Student: The target is bacterioferritin from Pseudomonadota: MKGHPRVIGYLQRAVSHEFSAAQQYVLQAAQAESWGMQQLAAELRQGVKEELCHAETFIRRLLALGVTPRAGELRAPGVGRSHEEMLRLGLATEAEAIRLYGEARWFCERIGDEENREVFARILEDEEDHYQELERQLTALGVKLA

The starting design is this minibinder: SRERDERIVRLLDEFERELREAFREGDERAKEVLRKYAEKLKEFSDDQLVRILIKYLNKQLGKPEWTENDRRYIIEGVQFVREEVRRR

In silico complex, binder last:
């Protein structure tokens, strides 16, 4: 069923999450640049663009359902005081996206909301890829995960 | 306002209570309850969450028959909006 109040709630939380992630990555990119880590800064700036594209996709779904998107409070961003801490904060941000979008996809499937299920599934896949990349980078730093 | 939010919450509490009783009697009684509360909720139609719920209820009223999942999801929709209003 399209437009169930809980699906709309998921879409609104998704918009807030994506803007919070984008804000965090903007700050982290500037920090990485100040450390002289030009490649990391470039990757973080690309992440900003991807998260904003995700936000726009969720906003379009809300508008299609006749809902005016509301900007919720943004999560206070954590920048990190080291390369490792920055990556760990990124990992936590992606883990929250995976949890949220996984729940949303499952609920959309339950109620037969295929259009929104597909949107959450596609973006969930992107976030899982981001999470795996962050894990690889942390492992390359010698950090033991789990 | 907080006072207005409290009125919405109380109305949704009444709605869920009557709706659960109505489901025990049958879907025609439940549809009467949906119509009753969709009308009462119009007082708060300036509220986005309330408009979302009203639109959803009207879609359910347009269905010729409800499945057990439909009944459950109607209740879940009322509960969700109440909790969101409480939270803000």
């Amino acid at each position: 069923m399209k437009g169930h109040p809980r699906v709309i709630g998921y879409l609104q939380r998704a918009v807030s999450h994506e803007f919070s992630a984008a804000q965090q990555y903007v700050l982290q990119a500037a920090q990485a640049e100040s450390w002289g880590m030009q490649q990391l800064a470039a990757e973080l700036r690309q992440g900003v663009k991807e998260e904003l594209c995700h936000a726009e996709t969720f906003i379009r779904r809300l508008l299609a359902l006749g809902v005016t998107p509301r900007a919720g409070e943004l999560r206070a961003p954590g920048v990190g005081r080291s390369h490792e801490e920055m990556l760990r904060l990124g990992l936590a941000t992606e883990a929250e996206a995976i949890r949220l979008y996984g729940e949303a996809r499952w609920f959309c499937e339950r109620i037969g909301d295929e259009e929104n299920r597909e949107v959450f599934a596609r973006i969930l896949e992107d976030e899982e890829d981001h999470y795996q990349e962050l894990e690889r980078q942390l492992t390359a730093l010698g950090v033991k995960l789990a | 306002s907080r006072e207005r939010d409290e009125r919405i919450v109380r109305l949704l509490d009444e709605f869920e209570r009557e709706l659960r009783e109505a489901f025990r009697e049958g879907d025609e009684r439940a549809k009467e309850v949906l119509r009753k509360y969709a009308e009462k909720l119009k007082e708060f139609s300036d509220d986005q969450l309330v408009r979302i719920l009203i639109k959803y209820l009207n879609k359910q009223l347009g269905k010729p028959e409800w499945t057990e999942n439909d009944r459950r999801y109607i209740i879940e929709g009322v509960q969700f909006v109440r909790e969101e209003v409480r939270r803000r």

Tutor: All the structures and binding outcomes we discuss are computed, not measured.

Student: The first candidate is K59Q. The binder's K59, on helix 3, only grazes the target's K2. What happens?

Tutor: Predicted affinity rises. Q59 makes the same light contact, so the contacts do not explain the gain, though removing a positive charge near the target's lysine may help. K59Q is carried forward.

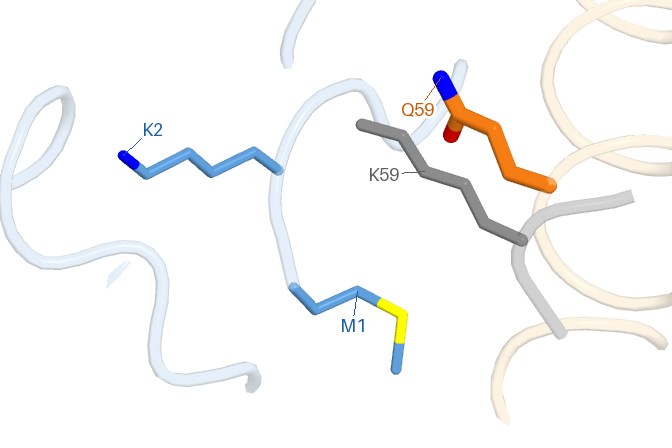
K59Q beside the target's M1 and K2, with the old side chain gray, the new one orange and target residues blue. Dashes in these pictures mark polar contacts in a single prediction; the discussion ignores those that don't recur across predictions.

Student: What about Y56L/F80Y? The binder's Y56 lies against the target's M1, H4 and P5, while F80, on helix 4, covers the target's P5, R6 and G9.

Tutor: This candidate is predicted to bind far worse than the best design so far, and it has no reliable placement on the target. Leucine may cover too little of the tyrosine's patch, or the added hydroxyl at 80 may fit poorly. The pair alone cannot tell us which.

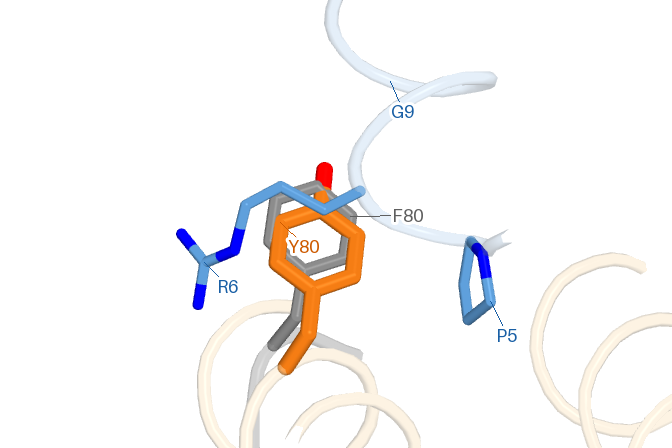
F80Y with the target's P5, R6 and G9.

Student: And Q60V, where the binder's glutamine just brushes the target's M1?

Tutor: Predicted affinity is about unchanged. V60 has no lasting contact with the target. Elsewhere, the binder's Q48 lets go of the target's R70, and its Y73 trades contact with M1 for R110. Position 60 seems peripheral, and Q60 stays.

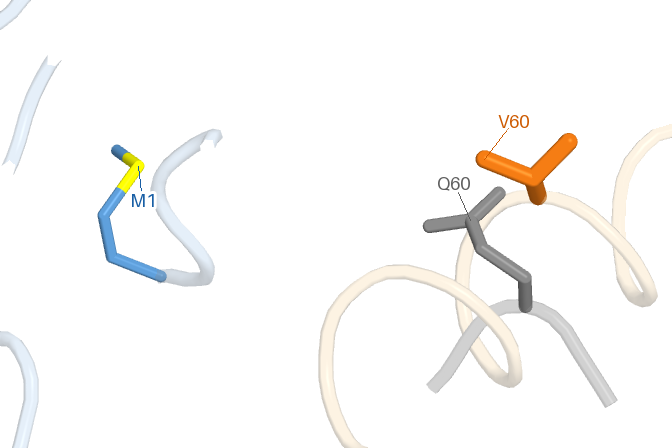
Q60V near the target's M1.

Student: Next is D70T/R72K/Y73K/F80I, all on helix 4. The binder's D70 and R72 skim the target's M1 and R110, respectively, and F80 covers P5, R6 and G9. Y73 rests against the target's M1 and I111, and hydrogen-bonds to the backbone of R110 and, through its own backbone, to H4.

Tutor: Predicted affinity falls sharply, and the binder's position becomes uncertain. Two aromatic rings go at once, and a new lysine arrives near the target's positive R110. Either could hurt, but no single replacement can be blamed.

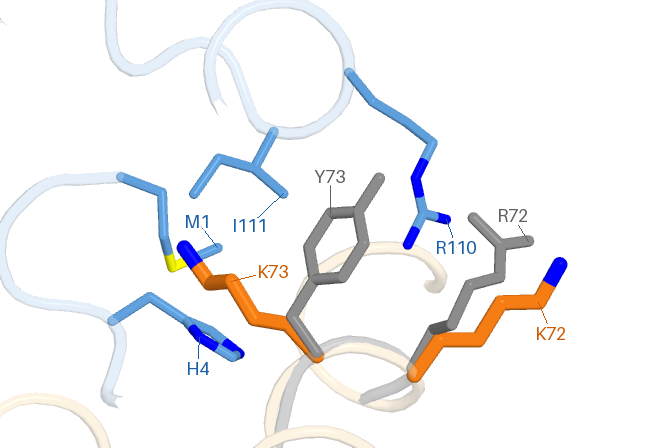
Y73K and R72K with the target's M1, H4, R110 and I111.

Student: How does I52F/Y56Q/K63L/Y73F do? The binder's I52 nestles among the target's P5, I8 and V67, and its loop residue K63 grazes M1. Y56 and Y73 both reach the target's M1 and H4.

Tutor: It is predicted to bind much more weakly, with no trustworthy arrangement of the complex. Phenylalanine might crowd the space around 52, and glutamine lacks the flat face that Y56 offers the target, but these effects are not separated.

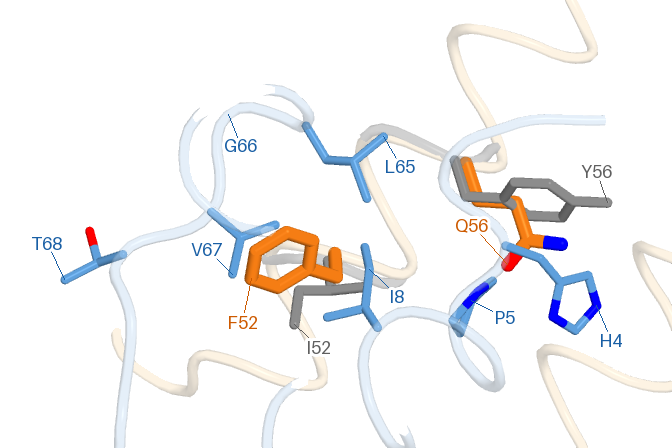
I52F and Y56Q with the target's H4, P5, I8 and L65 through T68.

Student: Consider Q48R/L53A/Y56D/E76Y. The binder's Q48 hydrogen-bonds to the target's Q12, R70 and T68 backbone. L53 lightly meets the target's P5, Y56 lies against it, and E76 forms a salt bridge with the target's R110.

Tutor: There is a large fall in predicted affinity, and no dependable binding mode emerges. The candidate gives up the salt bridge, puts a positive charge near the target's R70 and strips nonpolar surface from around P5. Any of these could contribute.

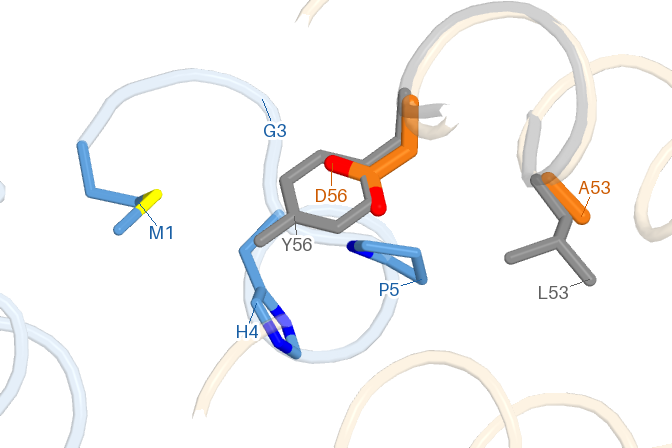
Y56D and L53A with the target's M1, G3, H4 and P5.

Student: Then comes Q48F/Y56S/Y73Q/F80D. It replaces the binder's hydrogen-bonding Q48 and the rings that meet the target's M1 to G9 stretch.

Tutor: This one is predicted to bind far worse, and where it would sit is unclear. Phenylalanine cannot make the glutamine's side-chain hydrogen bonds, and the smaller polar residues probably cover the target's surface less well than the rings together do.

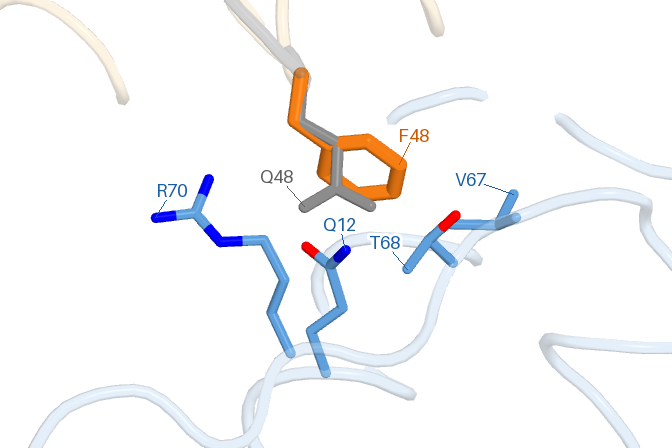
Q48F with the target's Q12, V67, T68 and R70.

Student: What of Q48M/Y56V/E76L/G77H? Along with the contacts of Q48 and Y56 and the E76 salt bridge, this involves the binder's G77, which is in slight contact with the target's H4 and P5.

Tutor: Predicted affinity falls steeply, leaving no convincing complex. Glycine lets a helix approach its partner closely, so histidine may be too bulky there. The loss of the polar groups at 48 and 76, or the ring at 56, could matter just as much.

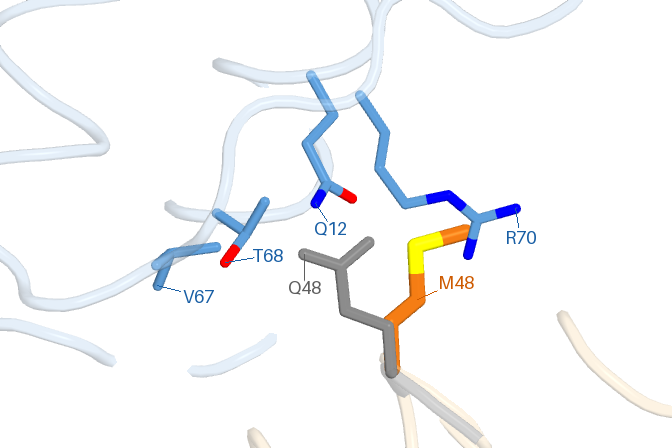
Q48M with the target's Q12, V67, T68 and R70.

Student: In K55E/E76F, the binder's K55 starts with a hydrogen bond to the backbone of the target's L65, and E76 with its bridge to R110. What is the result?

Tutor: Much weaker binding is predicted, without a settled position. Glutamate cannot donate a hydrogen bond to a backbone carbonyl as lysine can, and phenylalanine cannot form a salt bridge, so both replacements are plausible causes.

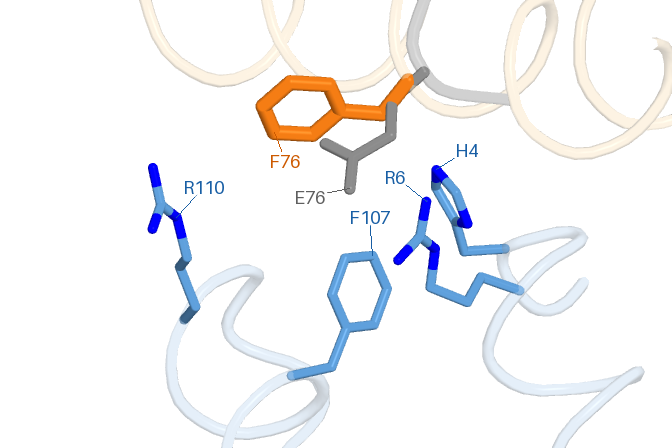
E76F with the target's H4, R6, F107 and R110.

Student: And L34V/Q60M? The binder's L34, on helix 2, makes no regular contact with the target, and Q60 brushes the target's M1.

Tutor: Predicted affinity holds about level. V34 remains off the interface, and M60 grazes M1 much as glutamine does. The binder's Q59 gains a hydrogen bond to the target's K2 backbone, while Q48 loses its bond to R70 and Y73 leaves M1. Neither position seems important, and neither replacement is kept.

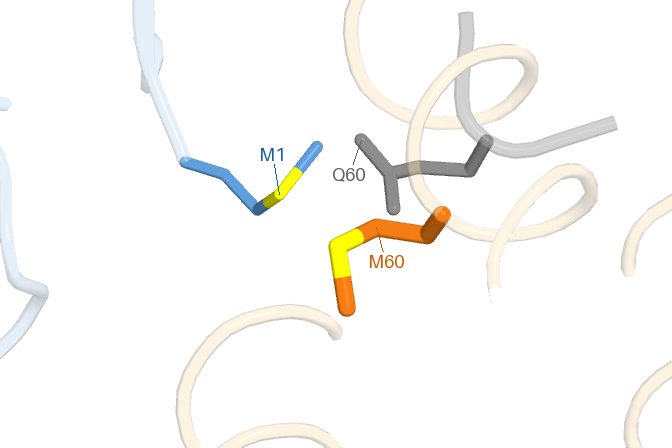
Q60M near the target's M1.

Student: I52M/E76F changes the binder residue that sits among the target's P5, I8 and V67, and the one paired with R110. How does it fare?

Tutor: It is predicted to bind far more weakly, and in a different pose. M52 has no consistent partner, while F76 lies against the target's A22, Q23 and L74. Losing the salt bridge may help dislodge the binder, although I52M could contribute too.

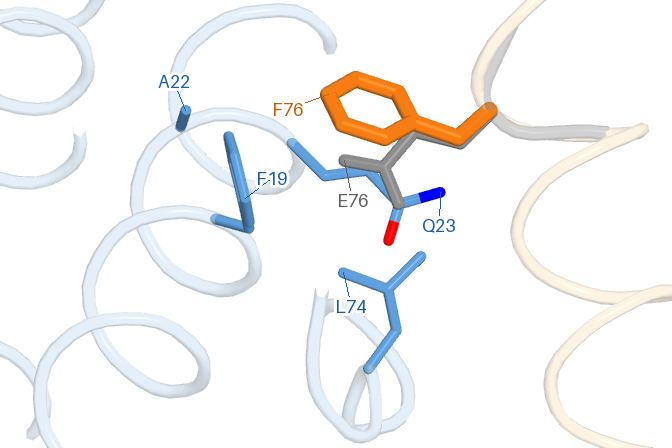
E76F with the target's F19, A22, Q23 and L74.

Student: What does I52N do by itself, at that same nonpolar patch of the target's P5, I8 and V67?

Tutor: The candidate is predicted to bind about as well as the best design so far. N52 retains only the contact with the target's I8. The binder's Q48 and Y56 lose the target's R70 and M1, respectively, while Y73 gains R110. Position 52 apparently need not be hydrophobic, but with no gain, I52 stays.

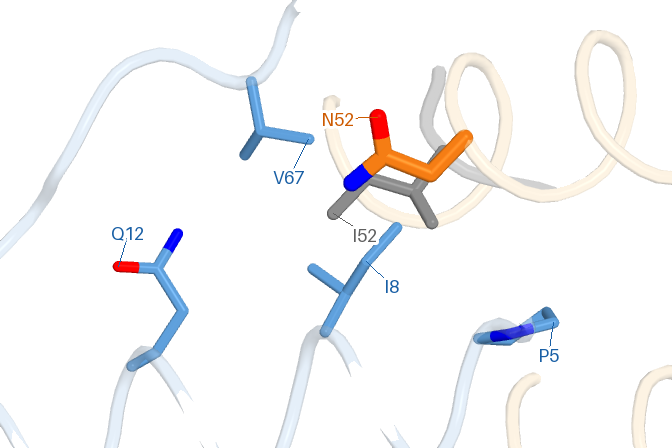
I52N with the target's P5, I8, Q12 and V67.

Student: Next is Y73I/E76Q. The binder's Y73 touches the target's M1, H4, R110 and I111, and E76 pairs with R110.

Tutor: Predicted affinity falls a long way, and the binder is modelled in another pose. I73 meets the target's R105, W106 and L124, with a backbone hydrogen bond to W106. Q76 bonds to the target's I98 backbone and rests against G102. Glutamine has nearly the shape of glutamate without its charge, so the charge may matter, but Y73I confounds the comparison.

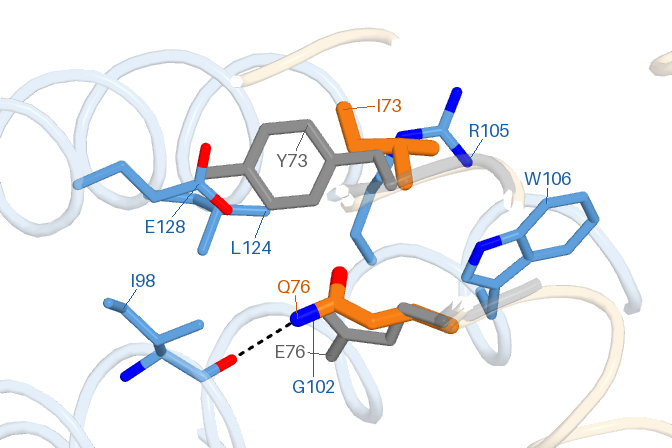
Y73I and E76Q with the target's I98, G102, R105, W106, L124 and E128.

Student: What about E76K alone, at the binder's salt bridge to the target's R110?

Tutor: It is predicted to bind far worse, with no reliable pose. This isolates position 76. Lysine brings a positive charge near the target's R6 and R110, probably turning attraction into repulsion. Every candidate that removes this glutamate fares badly, which fits a need for negative charge.

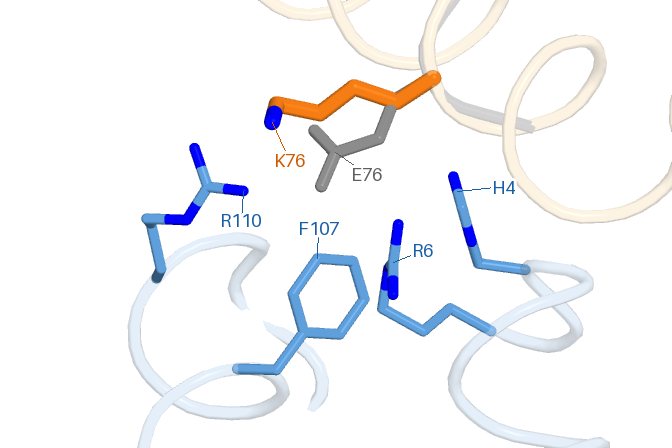
E76K with the target's H4, R6, F107 and R110.

Student: Take Q48M/L53F/D70G/Y73K. The binder's Q48 bonds to the target's Q12, T68 and R70, L53 and D70 graze the target's P5 and M1, and Y73 reaches from M1 to I111.

Tutor: Predicted affinity falls heavily, and the pose changes. M48 now touches the target's E128 and Y131, F53 and G70 find no regular partners, and K73 sits near the like charge of the target's R13. Losing the hydrogen bonds at 48 may be involved, and glycine could also loosen helix 4.

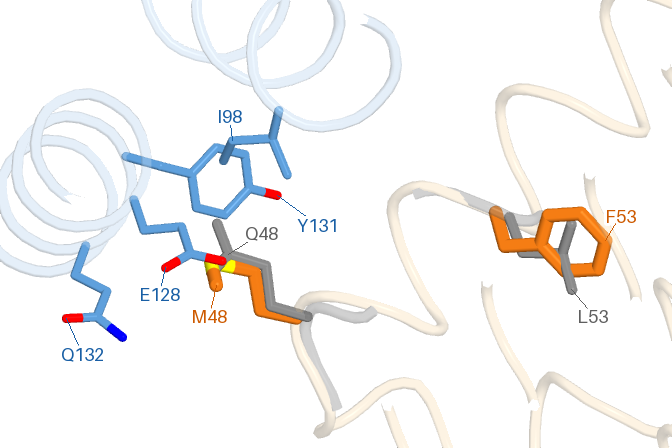
Q48M and L53F with the target's I98, E128, Y131 and Q132.

Student: And Y56E/D70E/Y73Q/F80I? The binder's Y56, D70 and Y73 all reach the target's M1, and F80 covers the target's P5, R6 and G9.

Tutor: The prediction is for much weaker binding, with no clear placement. Removing these rings together probably leaves too little surface against the target, though it does not show which ring matters most.

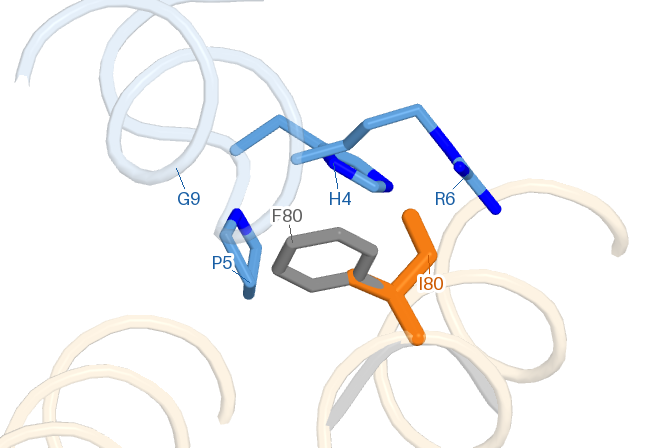
F80I with the target's H4, P5, R6 and G9.

Student: What happens with just Q48L, where the binder's glutamine bonds to the target's Q12, R70 and T68 backbone?

Tutor: Predicted affinity falls greatly, and the complex is no longer well defined. Leucine is similar in size but has no side-chain hydrogen-bonding groups, so this polar patch may suit an amide. The bond to R70 is unlikely to be the whole reason, since other candidates lose it at little cost.

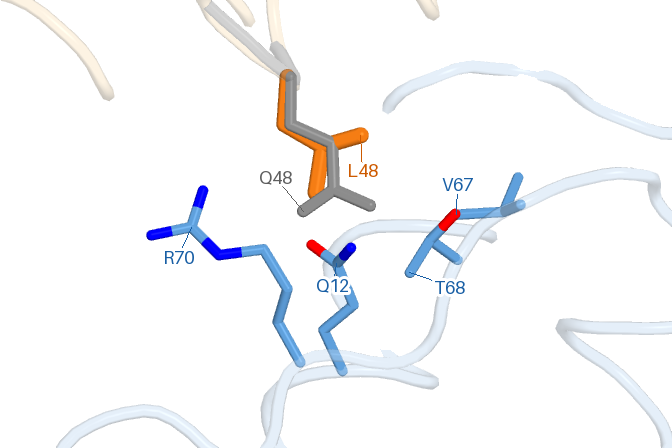
Q48L with the target's Q12, V67, T68 and R70.

Student: Now Y73H/F80Y. The binder's Y73 contacts the target's M1, H4, R110 and I111, and F80 lies over P5, R6 and G9.

Tutor: This candidate is predicted to bind more tightly and becomes the best design so far. H73 keeps the backbone hydrogen bond to the target's H4 and the contact with I111, and Y80 still covers P5 and R6. The binder's Y56 loses M1. The contacts do not explain the gain or say which replacement earns it. Since tyrosine is acceptable at 80 here, Y56L looks the likelier cause of the fall with Y56L/F80Y.

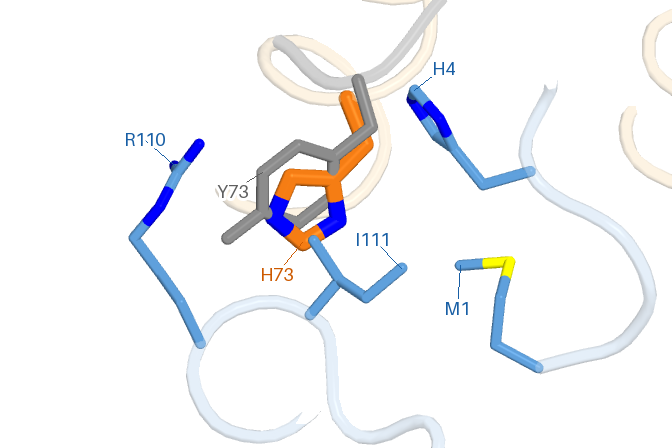
Y73H with the target's M1, H4, R110 and I111.

Student: From that design, what does R24K/N69K/R72F/H73A do? The binder's R24 and N69 have no lasting target contacts, R72 is close to the target's similarly charged R110, and H73 meets H4 and I111.

Tutor: It is predicted to bind better, and all of these replacements are kept. K24 stays off the interface. K69 hydrogen-bonds to the target's E109 backbone, and both K69 and F72 rest against R110 and I111. A73 preserves the backbone bond to H4 and the I111 contact, so neither needs a ring. Trading repulsion for nonpolar contact at 72 may help, but that is not isolated. On helix 3, L53 settles against the target's P5, Y56 gains G3 and Q59 bonds to the K2 backbone, while Q48 loses its contacts.

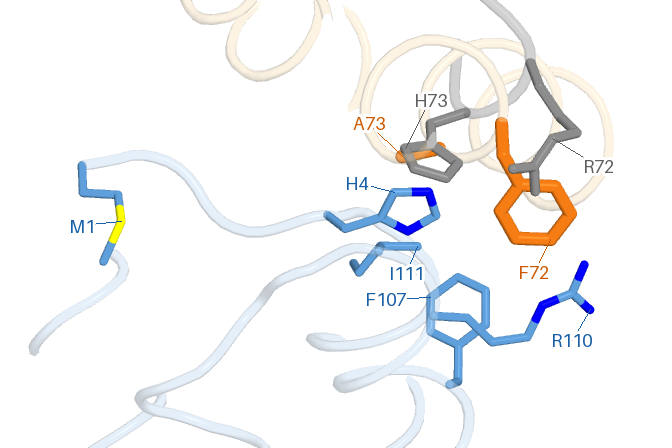
H73A and R72F with the target's M1, H4, F107, R110 and I111.

Student: Which design is best overall?

Tutor: That last candidate, which carries R24K/K59Q/N69K/R72F/Y73A/F80Y relative to the start. It is predicted to bind far more tightly than the starting design, and its interface is modelled with confidence.

Its sequence is: SRERDERIVRLLDEFERELREAFKEGDERAKEVLRKYAEKLKEFSDDQLVRILIKYLNQQLGKPEWTEKDRFAIIEGVQYVREEVRRR

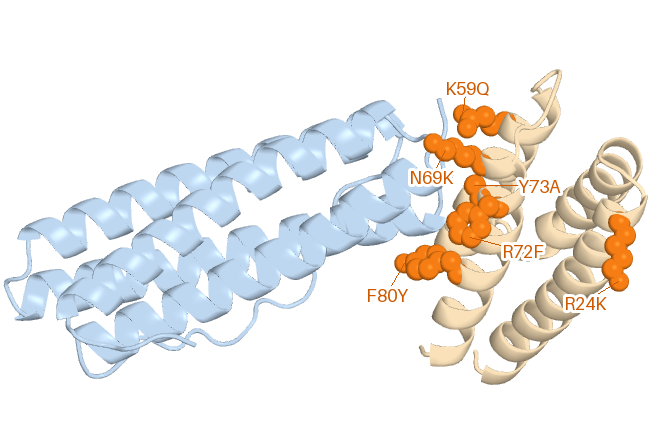
The whole final complex, with the target pale blue, the binder pale orange and side chains that differ from the start as orange spheres.

Student: So what does this target want from a binder?

Tutor: The predictions favor helices 3 and 4 closing around the target's N-terminal stretch, especially P5. The binder's I52, L53, Y56, Y80 and V81 all touch that proline. Aromatic rings at 56 and 80 appear favored, although neither position is changed alone, while 52 tolerates asparagine. The backbones of the binder's A73 and G77 hydrogen-bond to the target's H4, and small residues suit that close approach.

They also favor a negative charge at binder position 76, which pairs with the target's R110 in earlier designs and R6 in the final one. Nearby, the binder's F72 and the long side chain of K69 cover the target's R110 and I111. Beside the target's K2, glutamine is preferred to lysine at 59, while binder positions 34 and 60 seem to matter little.

The predictions argue against a positive charge at 76, against removing several interface rings together, and against leucine at 48. Glutamine is the cautious choice there, even though its contacts are absent from the final model.